The target was the DUF6705 domain-containing protein from Chryseobacterium.

Target sequence: MKNIIKSICFILVFITINNCNTQIHVSDPHIDKFTGTWKWGDNVNGLTLILKRENNIQPFKTDTNTLLDSLIGFHKINKNGQTTEDSTSYFNTNFNDKKQTCVGNSDNDDSNLLVLFMSHKGKGVRLKISFIDTTHIKITEVINREGARVIYPGQNPTDWSIDIPANIILTKQ

Starting minibinder sequence: MDDYKIEPGGDNWDYDSQLFFLRYLLKKFPNSKKYQELKELVKYLENQQAIKDAKAKREKDEKQ

Predicted starting complex, target first:
């Protein structure tokens, strides 16, 4: 049974019909310092983030009146000598290609704090990332998304474990 | 194929990334009727899933 998931997709489509003539564009002037390739660890245990700015992202497919300037990104995780997740080969793609595994914006109250949402084990994981200097950023928080994850029929139960430690510093490559 | 179940575009990550953007937009526009209606729908669907998860955990624990 897919009725609840179909209802979400269907409702997201219909909400845009009621938003005629009002356009919202949210800029984020504080994300440029987080762009680039950032690496912690090595090929045994490590994390690579490739982050780039993309302007005029349409986050809700049928809502042409909501646009964001955000980071999109790609990541690679090595654990115990294995590459367990790797989207970094898609770094040349745009938001609409739907290959990114990271999205993020600066915090509303702290322009030196990036809130990054990363795909990990099939669910979203929220990272808080502090800007240290032009060559160093620090992940200060790594937590699963809030709330239950809505699962399509036939999908496996969610693996809520997280393979990325908090309090790690990434170096710009 | 069965090993192709977690793709963008309607899969769990695409849904999760939309939740991120919705949360971000609600901080910017807390009184938007459009984003508030989406928030209430998401809350409803997540509560339904939380009930399913709690039931599955209880059944797993009772098998131990």
């Amino acid at each position: 049974m897919k009725n609840i998931i179909k209802s979400i997709c269907f409702i997201l489509v219909f909400i845009t019909i009621n938003n005629c003539n009002t356009q919202i564009h949210v800029s984020d002037p504080h994300i440029d310092k987080f762009t680039g390739t950032w690496k912690w660890g090595d090929n045994v245990n490590g994390l690579t983030l490739i982050l780039k700015r993309e302007n005029n992202i349409q986050p809700f497919k049928t809502d042409t009146n909501t646009l964001l300037d955000s980071l999109i990104g790609f990541h690679k995780i090595n654990k115990n000598g294995q590459t367990t997740e790797d989207s970094t080969s898609y770094f040349n793609t745009n938001f609409n290609d739907k290959k990114q595994t990271c999205v993020g914006n600066s915090d509303n109250d702290d322009s030196n704090l990036l809130v990054l949402f990363m795909s990990h084990k099939g669910k979203g994981v929220r990272l808080k990332i502090s800007f240290i200097d032009t060559t160093h950023i620090k992940i200060t928080e790594v937590i699963n998304r809030e709330g239950a994850r809505v699962i399509y029929p036939g999908q496996n139960p969610t693996d809520w474990s997280i393979d990325i430690p908090a309090n790690i510093i990434l170096t710009k490559q | 194929m069965d090993d192709y179940k977690i793709e963008p575009g309607g899969d769990n990550w695409d849904y999760d990334s939309q939740l991120f953007f919705l949360r971000y937009l609600l901080k910017k526009f807390p009184n938007s009727k459009k984003y508030q209606e989406l928030k209430e729908l998401v809350k409803y669907l997540e509560n339904q899933q939380a009930i399913k998860d709690a039931k599955a955990k209880r059944e797993k624990d009772e098998k131990q």

All structures and binding outcomes here were predicted by computation, and none was checked by experiment.

The first mutant combined Asp3Asn and Arg23Glu in the binder, and the pair appeared beneficial to predicted binding. Arg23, on helix 1, had placed its positive charge close to target Arg126, whereas Glu23 formed salt bridges with both Arg126 and Arg145. Asn3, in the binder's N-terminal loop, reached target Pro153, and the pose shifted. Replacing repulsion with attraction was the likeliest explanation, although neither substitution was tested alone. This mutant became the template.

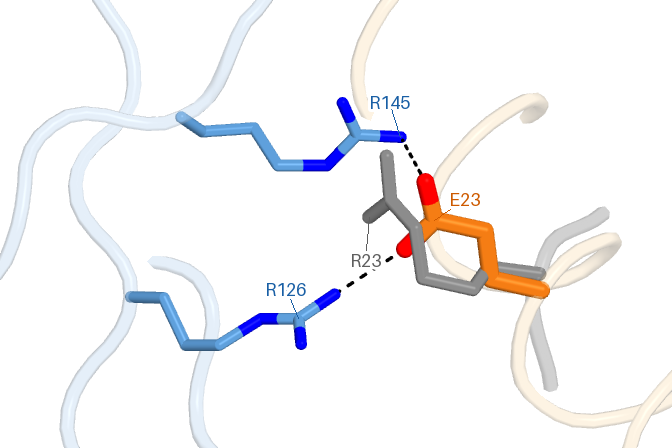
Arg23Glu with target Arg126 and Arg145, showing the old side chain in gray, the new one in orange and target residues in blue. Throughout, dashed lines are the polar contacts of just the one model drawn; the text follows the consensus of the predictions, so the two can differ.

With Lys5Glu, affinity for the target was expected to decrease. Lys5 had rested against target Ile151 and shared a backbone hydrogen bond with it. Glu5 held no lasting contact, and in the altered pose binder Asn3 and Tyr4 also let go of target Pro153, Val150 and Tyr152. The substitution seemed to loosen this end of the loop and was dropped.

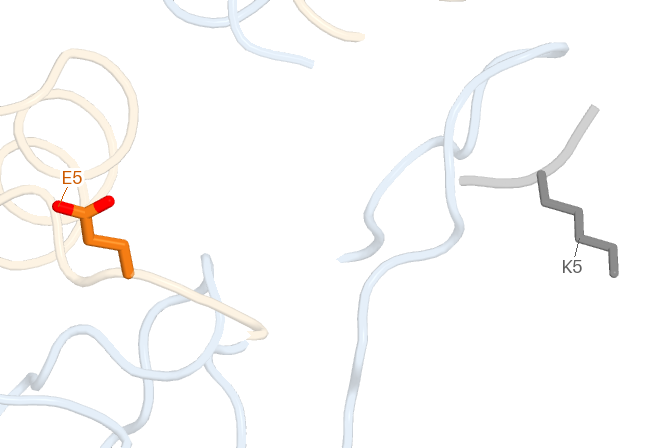
Lys5Glu, with the old binder overlaid on the new pose and no target residue near enough to draw.

Asp11Leu appeared to improve modelled binding. Asp11, in the loop just before helix 1, had only grazed the target. Leu11 settled against target Phe117, Ser119 and Lys123 and made a backbone hydrogen bond with Gly122, while binder Pro8 and Gly9 also gained contacts. A nonpolar side chain probably suited the surface around target Phe117 better than a carboxylate did. This mutant became the template.

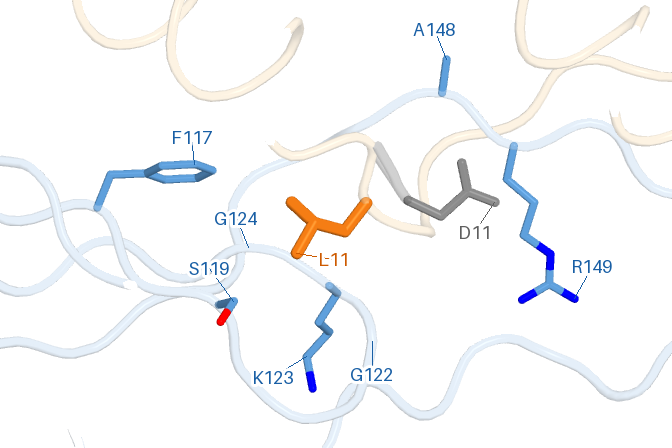
Asp11Leu with target Phe117, Ser119, Gly122 and Lys123.

Phe21Tyr with Leu25Tyr appeared highly detrimental to predicted binding. On helix 1, Phe21 had occupied a hydrophobic patch of target Pro59, Phe60, Leu68, Phe95 and Val103. Tyr21 retained these and added Ile57 and a hydrogen bond to Ser70, while Tyr25 kept target Val26 but traded Phe60 for Thr66. The contacts did not explain so large a loss, though burying hydroxyl groups may have been costly. The template was unchanged.

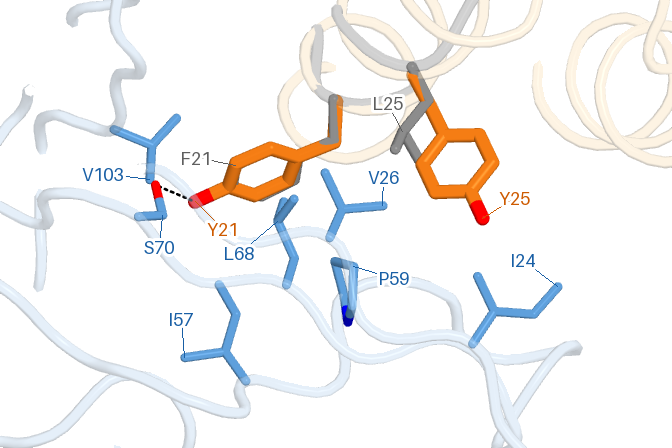
Phe21Tyr and Leu25Tyr with target Val26, Ile57, Pro59, Leu68, Ser70 and Val103.

With Asn3Asp, Ser17Ala and Glu46Arg together, affinity was expected to increase. Restoring Asp3 gave up target Pro153, and Ala17 lay against target Phe117 as serine had. On helix 2, Arg46 touched target Gly147 as well as Ala148. Alanine may have favored the helix and its aromatic neighbor, and arginine may have reached the target loop better, but their contributions could not be separated. All three entered the template.

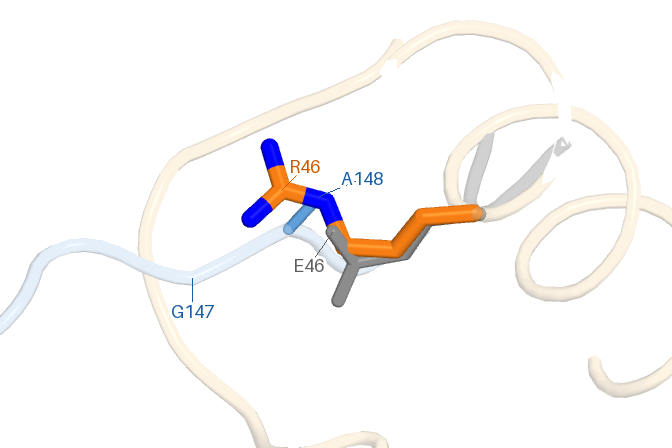
Glu46Arg with target Gly147 and Ala148.

Leu11Phe with Lys27Val appeared to impair computed binding. Phe11 covered much the same surface as leucine but lacked the backbone hydrogen bond to target Gly122. Val27, on helix 1, still touched target Asn108, yet lost lysine's hydrogen bond to that residue and its salt bridge with target Asp107. The polar losses at either site could have been responsible, and neither substitution was kept.

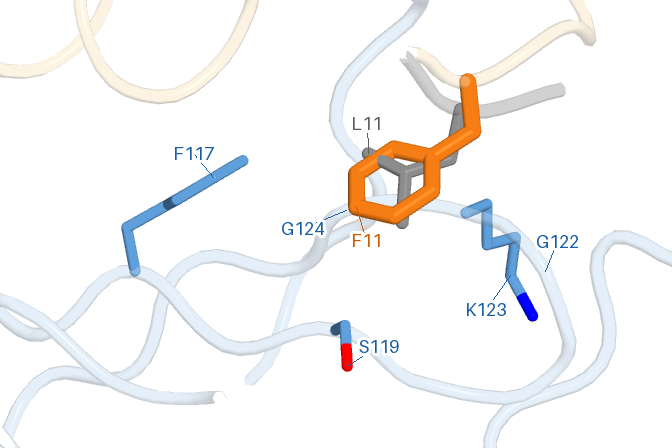
Leu11Phe with target Phe117, Ser119 and Gly122 through Gly124.

The combination of Lys5Arg, Phe20Asp and Lys34Arg appeared severely detrimental to predicted binding. The binder could no longer be placed reliably, so its new contacts were unknown. In the template, Phe20 had covered target Val103, Gly104 and Val115 through Phe117, Lys34 had paired with target Asp63, and Lys5 had made only glancing contact. Putting a charge against the hydrophobic strands was the most plausible cause, though it was not isolated. The template stood.

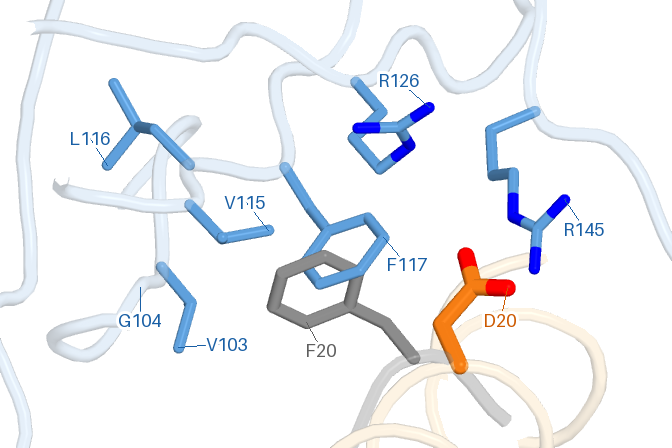
Phe20Asp with target Val103, Gly104, Val115, Leu116 and Phe117.

With Glu7Val and Trp13Tyr, affinity was expected to stay about the same. Val7 preserved the backbone hydrogen bond to target Arg149 and the contact with Ile151. Tyr13, early in helix 1, covered less of the target's strands than tryptophan but kept Thr101, Phe117 and Ser119 and hydrogen bonded to the backbone of Cys102. That bond may have offset the smaller ring. The template kept Glu7 and Trp13.

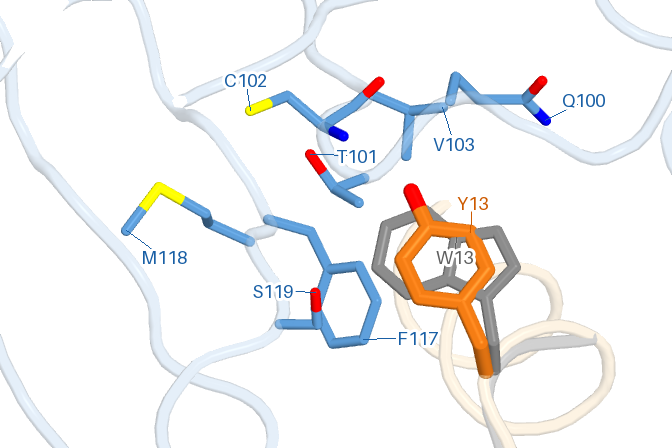
Trp13Tyr with target Gln100 through Val103 and Phe117 through Ser119.

Gly10Phe, Lys28Phe and Ala54Leu together appeared to impair modelled binding greatly. Phe10 spread over target Gly122 through Gly124 and Leu54 reached target Tyr152, while Phe28 lost lysine's hydrogen bond to target Asn108. Binder Leu11 also left target Phe117 and Ser119, and Gly9 lost its backbone bond to target Glu146. Bulk in place of a flexible glycine may have distorted the loop, though the other substitutions could have contributed. None was retained.

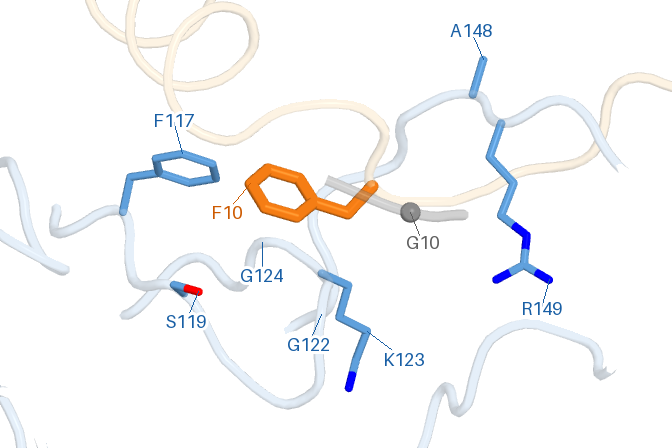
Gly10Phe with target Phe117, Ser119 and Gly122 through Gly124.

Ala54Gly appeared inconsequential for predicted binding. The alanine, on helix 2, had leaned on target Val150, whereas glycine only skimmed Val150 and Tyr152. No other contact changed, suggesting that this methyl group contributed little. The template kept Ala54.

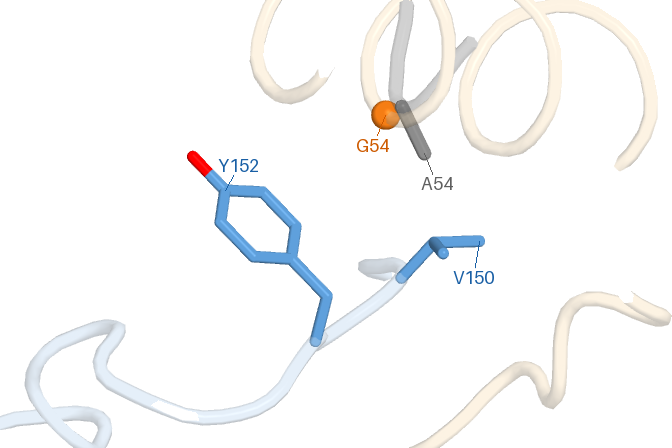
Ala54Gly with target Val150 and Tyr152.

With Tyr24Phe and Ala50Ile, affinity was predicted to hold roughly steady. Phe24 met target Leu68 and Asn105 just as tyrosine had, so the hydroxyl seemed dispensable. Ile50, on helix 2, extended alanine's contact with target Arg149 to Ala148 and Val150, but binder Arg46 and Lys57 lost target Gly147 and Tyr152, respectively. Gains and losses may have cancelled, and the template stayed as it was.

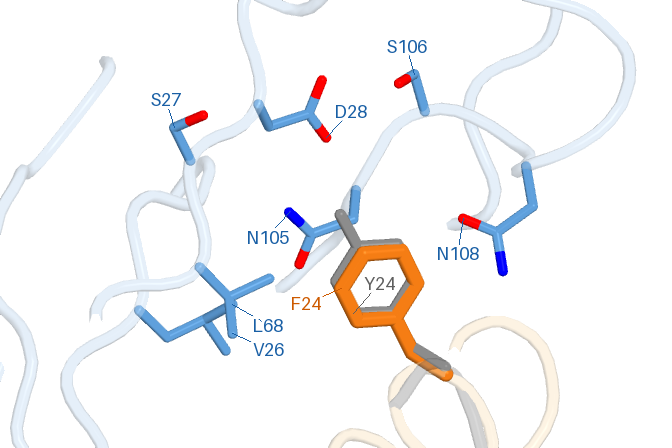
Tyr24Phe with target Val26, Leu68, Asn105 and Asn108.

Leu22Ile appeared to have no appreciable effect on computed binding. Both isomers reached target Phe60 from helix 1, and binder Phe21 picked up a contact with target Ser70. Either aliphatic shape seemed adequate against the aromatic ring. Leu22 remained in the template.

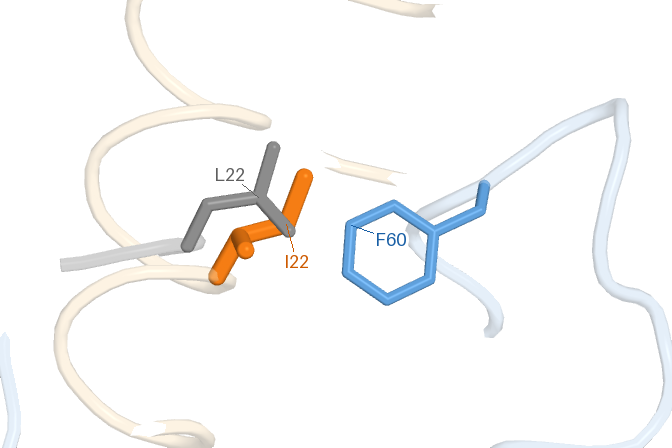
Leu22Ile with target Phe60.

The set of Gly9Met, Leu11Tyr and Lys27His appeared strongly detrimental to predicted binding. Met9 found new partners, including target Trp160 and the backbone of Arg149, but gave up glycine's backbone bonds to Glu146 and Ala148. Tyr11 lost the bond to target Gly122, and His27 lost the salt bridge to target Asp107 and the hydrogen bond to Asn108. As in the earlier mutant at positions 11 and 27, added packing apparently failed to replace polar contacts. The template was retained.

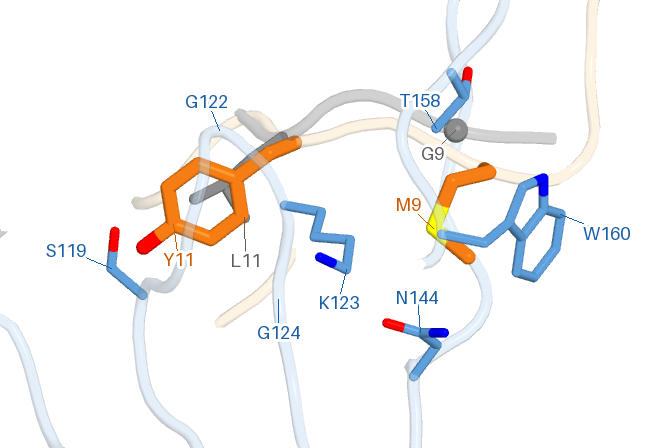
Leu11Tyr and Gly9Met with target Ser119, Gly122, Lys123, Asn144, Thr158 and Trp160.

With Ala17Tyr, Ile51Tyr and Ala54Phe, affinity was expected to fall sharply. Tyr17 added target Phe95 and Val103 to its contact with Phe117. On helix 2, Tyr51 closed in on target Val150, and Phe54 reached target Tyr152, which binder Lys57 no longer touched. These mostly richer contacts did not account for the result, although the large rings may have crowded the interface. The mutant was set aside.

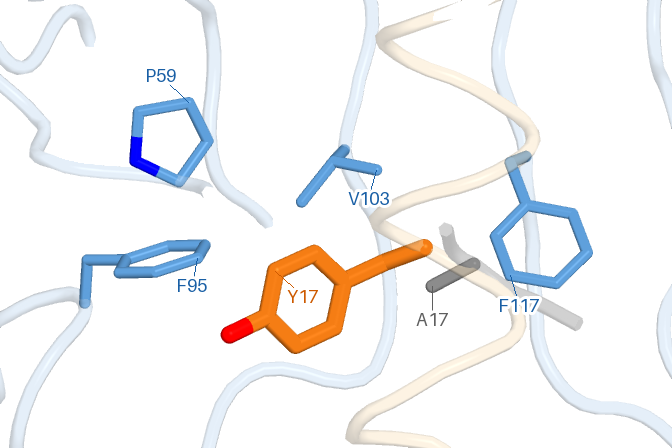
Ala17Tyr with target Pro59, Phe95, Val103 and Phe117.

Leu38His with Arg46Glu, both on helix 2, appeared to impair modelled binding severely. His38 kept leucine's contact with target Phe60 and added a hydrogen bond to Thr62. Glu46 lost target Gly147 and scarcely reached Ala148, while binder Gly9 lost its backbone bonds to that same target loop. The result was consistent with a preference for arginine at 46, but a polar ring beside target Phe60 could also have hurt. Neither substitution was carried forward.

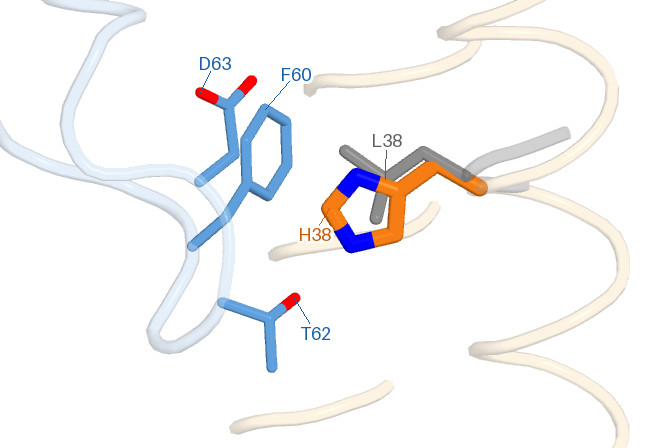
Leu38His with target Phe60, Thr62 and Asp63.

Ile6Tyr with Asp16Lys appeared very detrimental to computed binding. Ile6 had hovered near target Ala148 through Val150, but in a shifted pose Tyr6 engaged a different surface that included His75, Glu85 and Asp86. Lys16 stayed on target Phe117 and formed a salt bridge with Glu146. Binder Tyr4, Glu7 and Pro8 lost their respective links to target Val150, Arg149 and Trp160, suggesting that the relocated loop was a poor exchange. The template did not change.

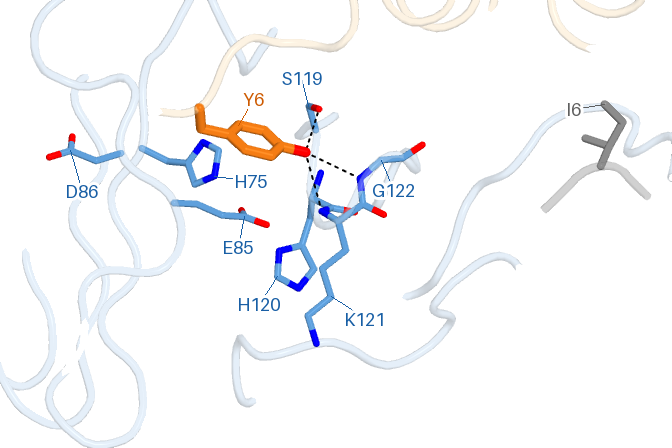
Ile6Tyr, with the old binder overlaid on the new pose, beside target His75, Glu85, Asp86 and Ser119 through Gly122.

With Leu11His, Asp14Tyr and Arg46Thr, affinity was predicted to drop steeply. His11 lost leucine's packing and backbone bond, and Thr46 had no stable partner. Tyr14, on helix 1, exchanged a salt bridge with target Lys61 for packing and a hydrogen bond at Lys98. Binder Gly9 also lost its bonds to target Glu146 and Ala148, though it gained one to Gly147. Several supports seemed to weaken at once, so no single substitution could be blamed. None was adopted.

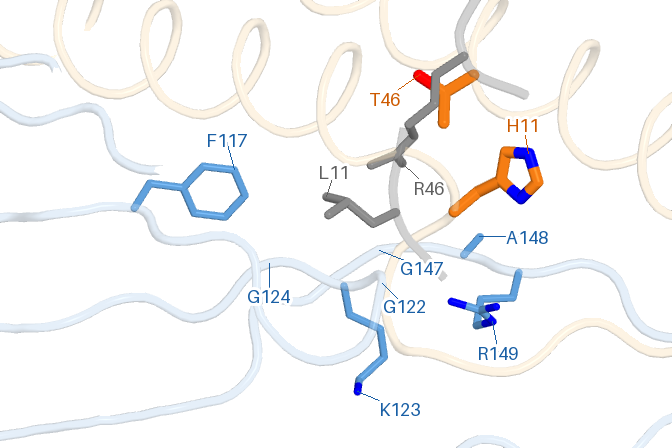
Leu11His and Arg46Thr with target Phe117, Gly122 through Gly124 and Gly147 through Arg149.

Glu7Ile appeared to have essentially no effect on predicted binding. Like valine before it, Ile7 kept the backbone hydrogen bond to target Arg149 and the contact with Ile151, while adding packing against Arg149. This loop position probably worked mainly through its backbone. The template kept Glu7.

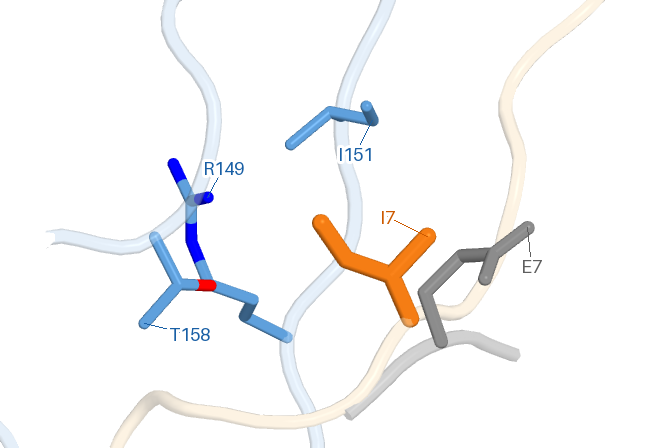
Glu7Ile with target Arg149, Ile151 and Thr158.

The best design overall was the fifth mutant, which differed from the start by Asp11Leu, Ser17Ala, Arg23Glu and Glu46Arg. It was predicted to bind far better than the starting design, and its interface was modelled with confidence.

Final sequence: MDDYKIEPGGLNWDYDAQLFFLEYLLKKFPNSKKYQELKELVKYLRNQQAIKDAKAKREKDEKQ

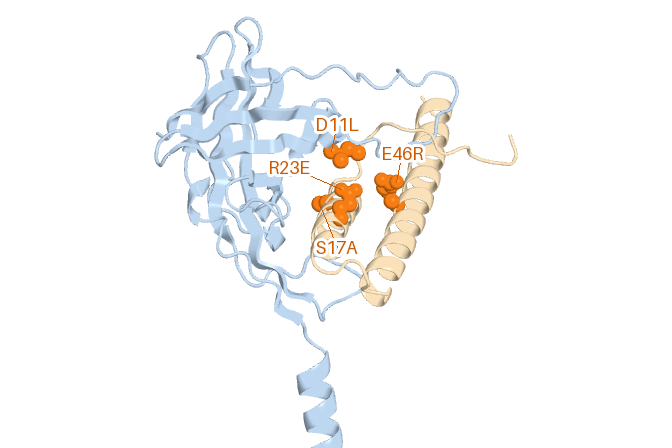
The final complex, with the target in pale blue, the binder in pale orange and side chains that differ from the start as orange spheres.

The predictions favored a hydrophobic face on binder helix 1, with aromatic residues at 13, 20, 21 and 24 covering the target surface around Leu68, Val103 and Phe117, and aliphatic residues at 22 and 25 beside target Phe60. Complementary charges surrounded that face, pairing binder Asp14, Glu23, Lys27 and Lys34 with target Lys61, Arg145, Asp107 and Asp63, respectively. In the binder's loop, Leu11 was the only gain shown by a single substitution, and Glu7, Gly9 and Leu11 supplied backbone hydrogen bonds. Ala17, Glu23 and Arg46 were favored as parts of combinations. Binder positions 7, 13, 22, 24 and 50 tolerated the replacements tried, as did 54 with glycine, without any predicted benefit.

The predictions disfavored glutamate at binder position 5. On the less certain evidence of combined substitutions, they also argued against a charge at 20, tyrosines at 21 and 25, rings at 11, replacing Lys27 or Arg46, and bulky residues at 9, 10, 17 or 54. Extra contacts often accompanied weaker predicted binding, and the designs that fared best preserved the hydrophobic face, its flanking salt bridges and the backbone pairing of the loop together.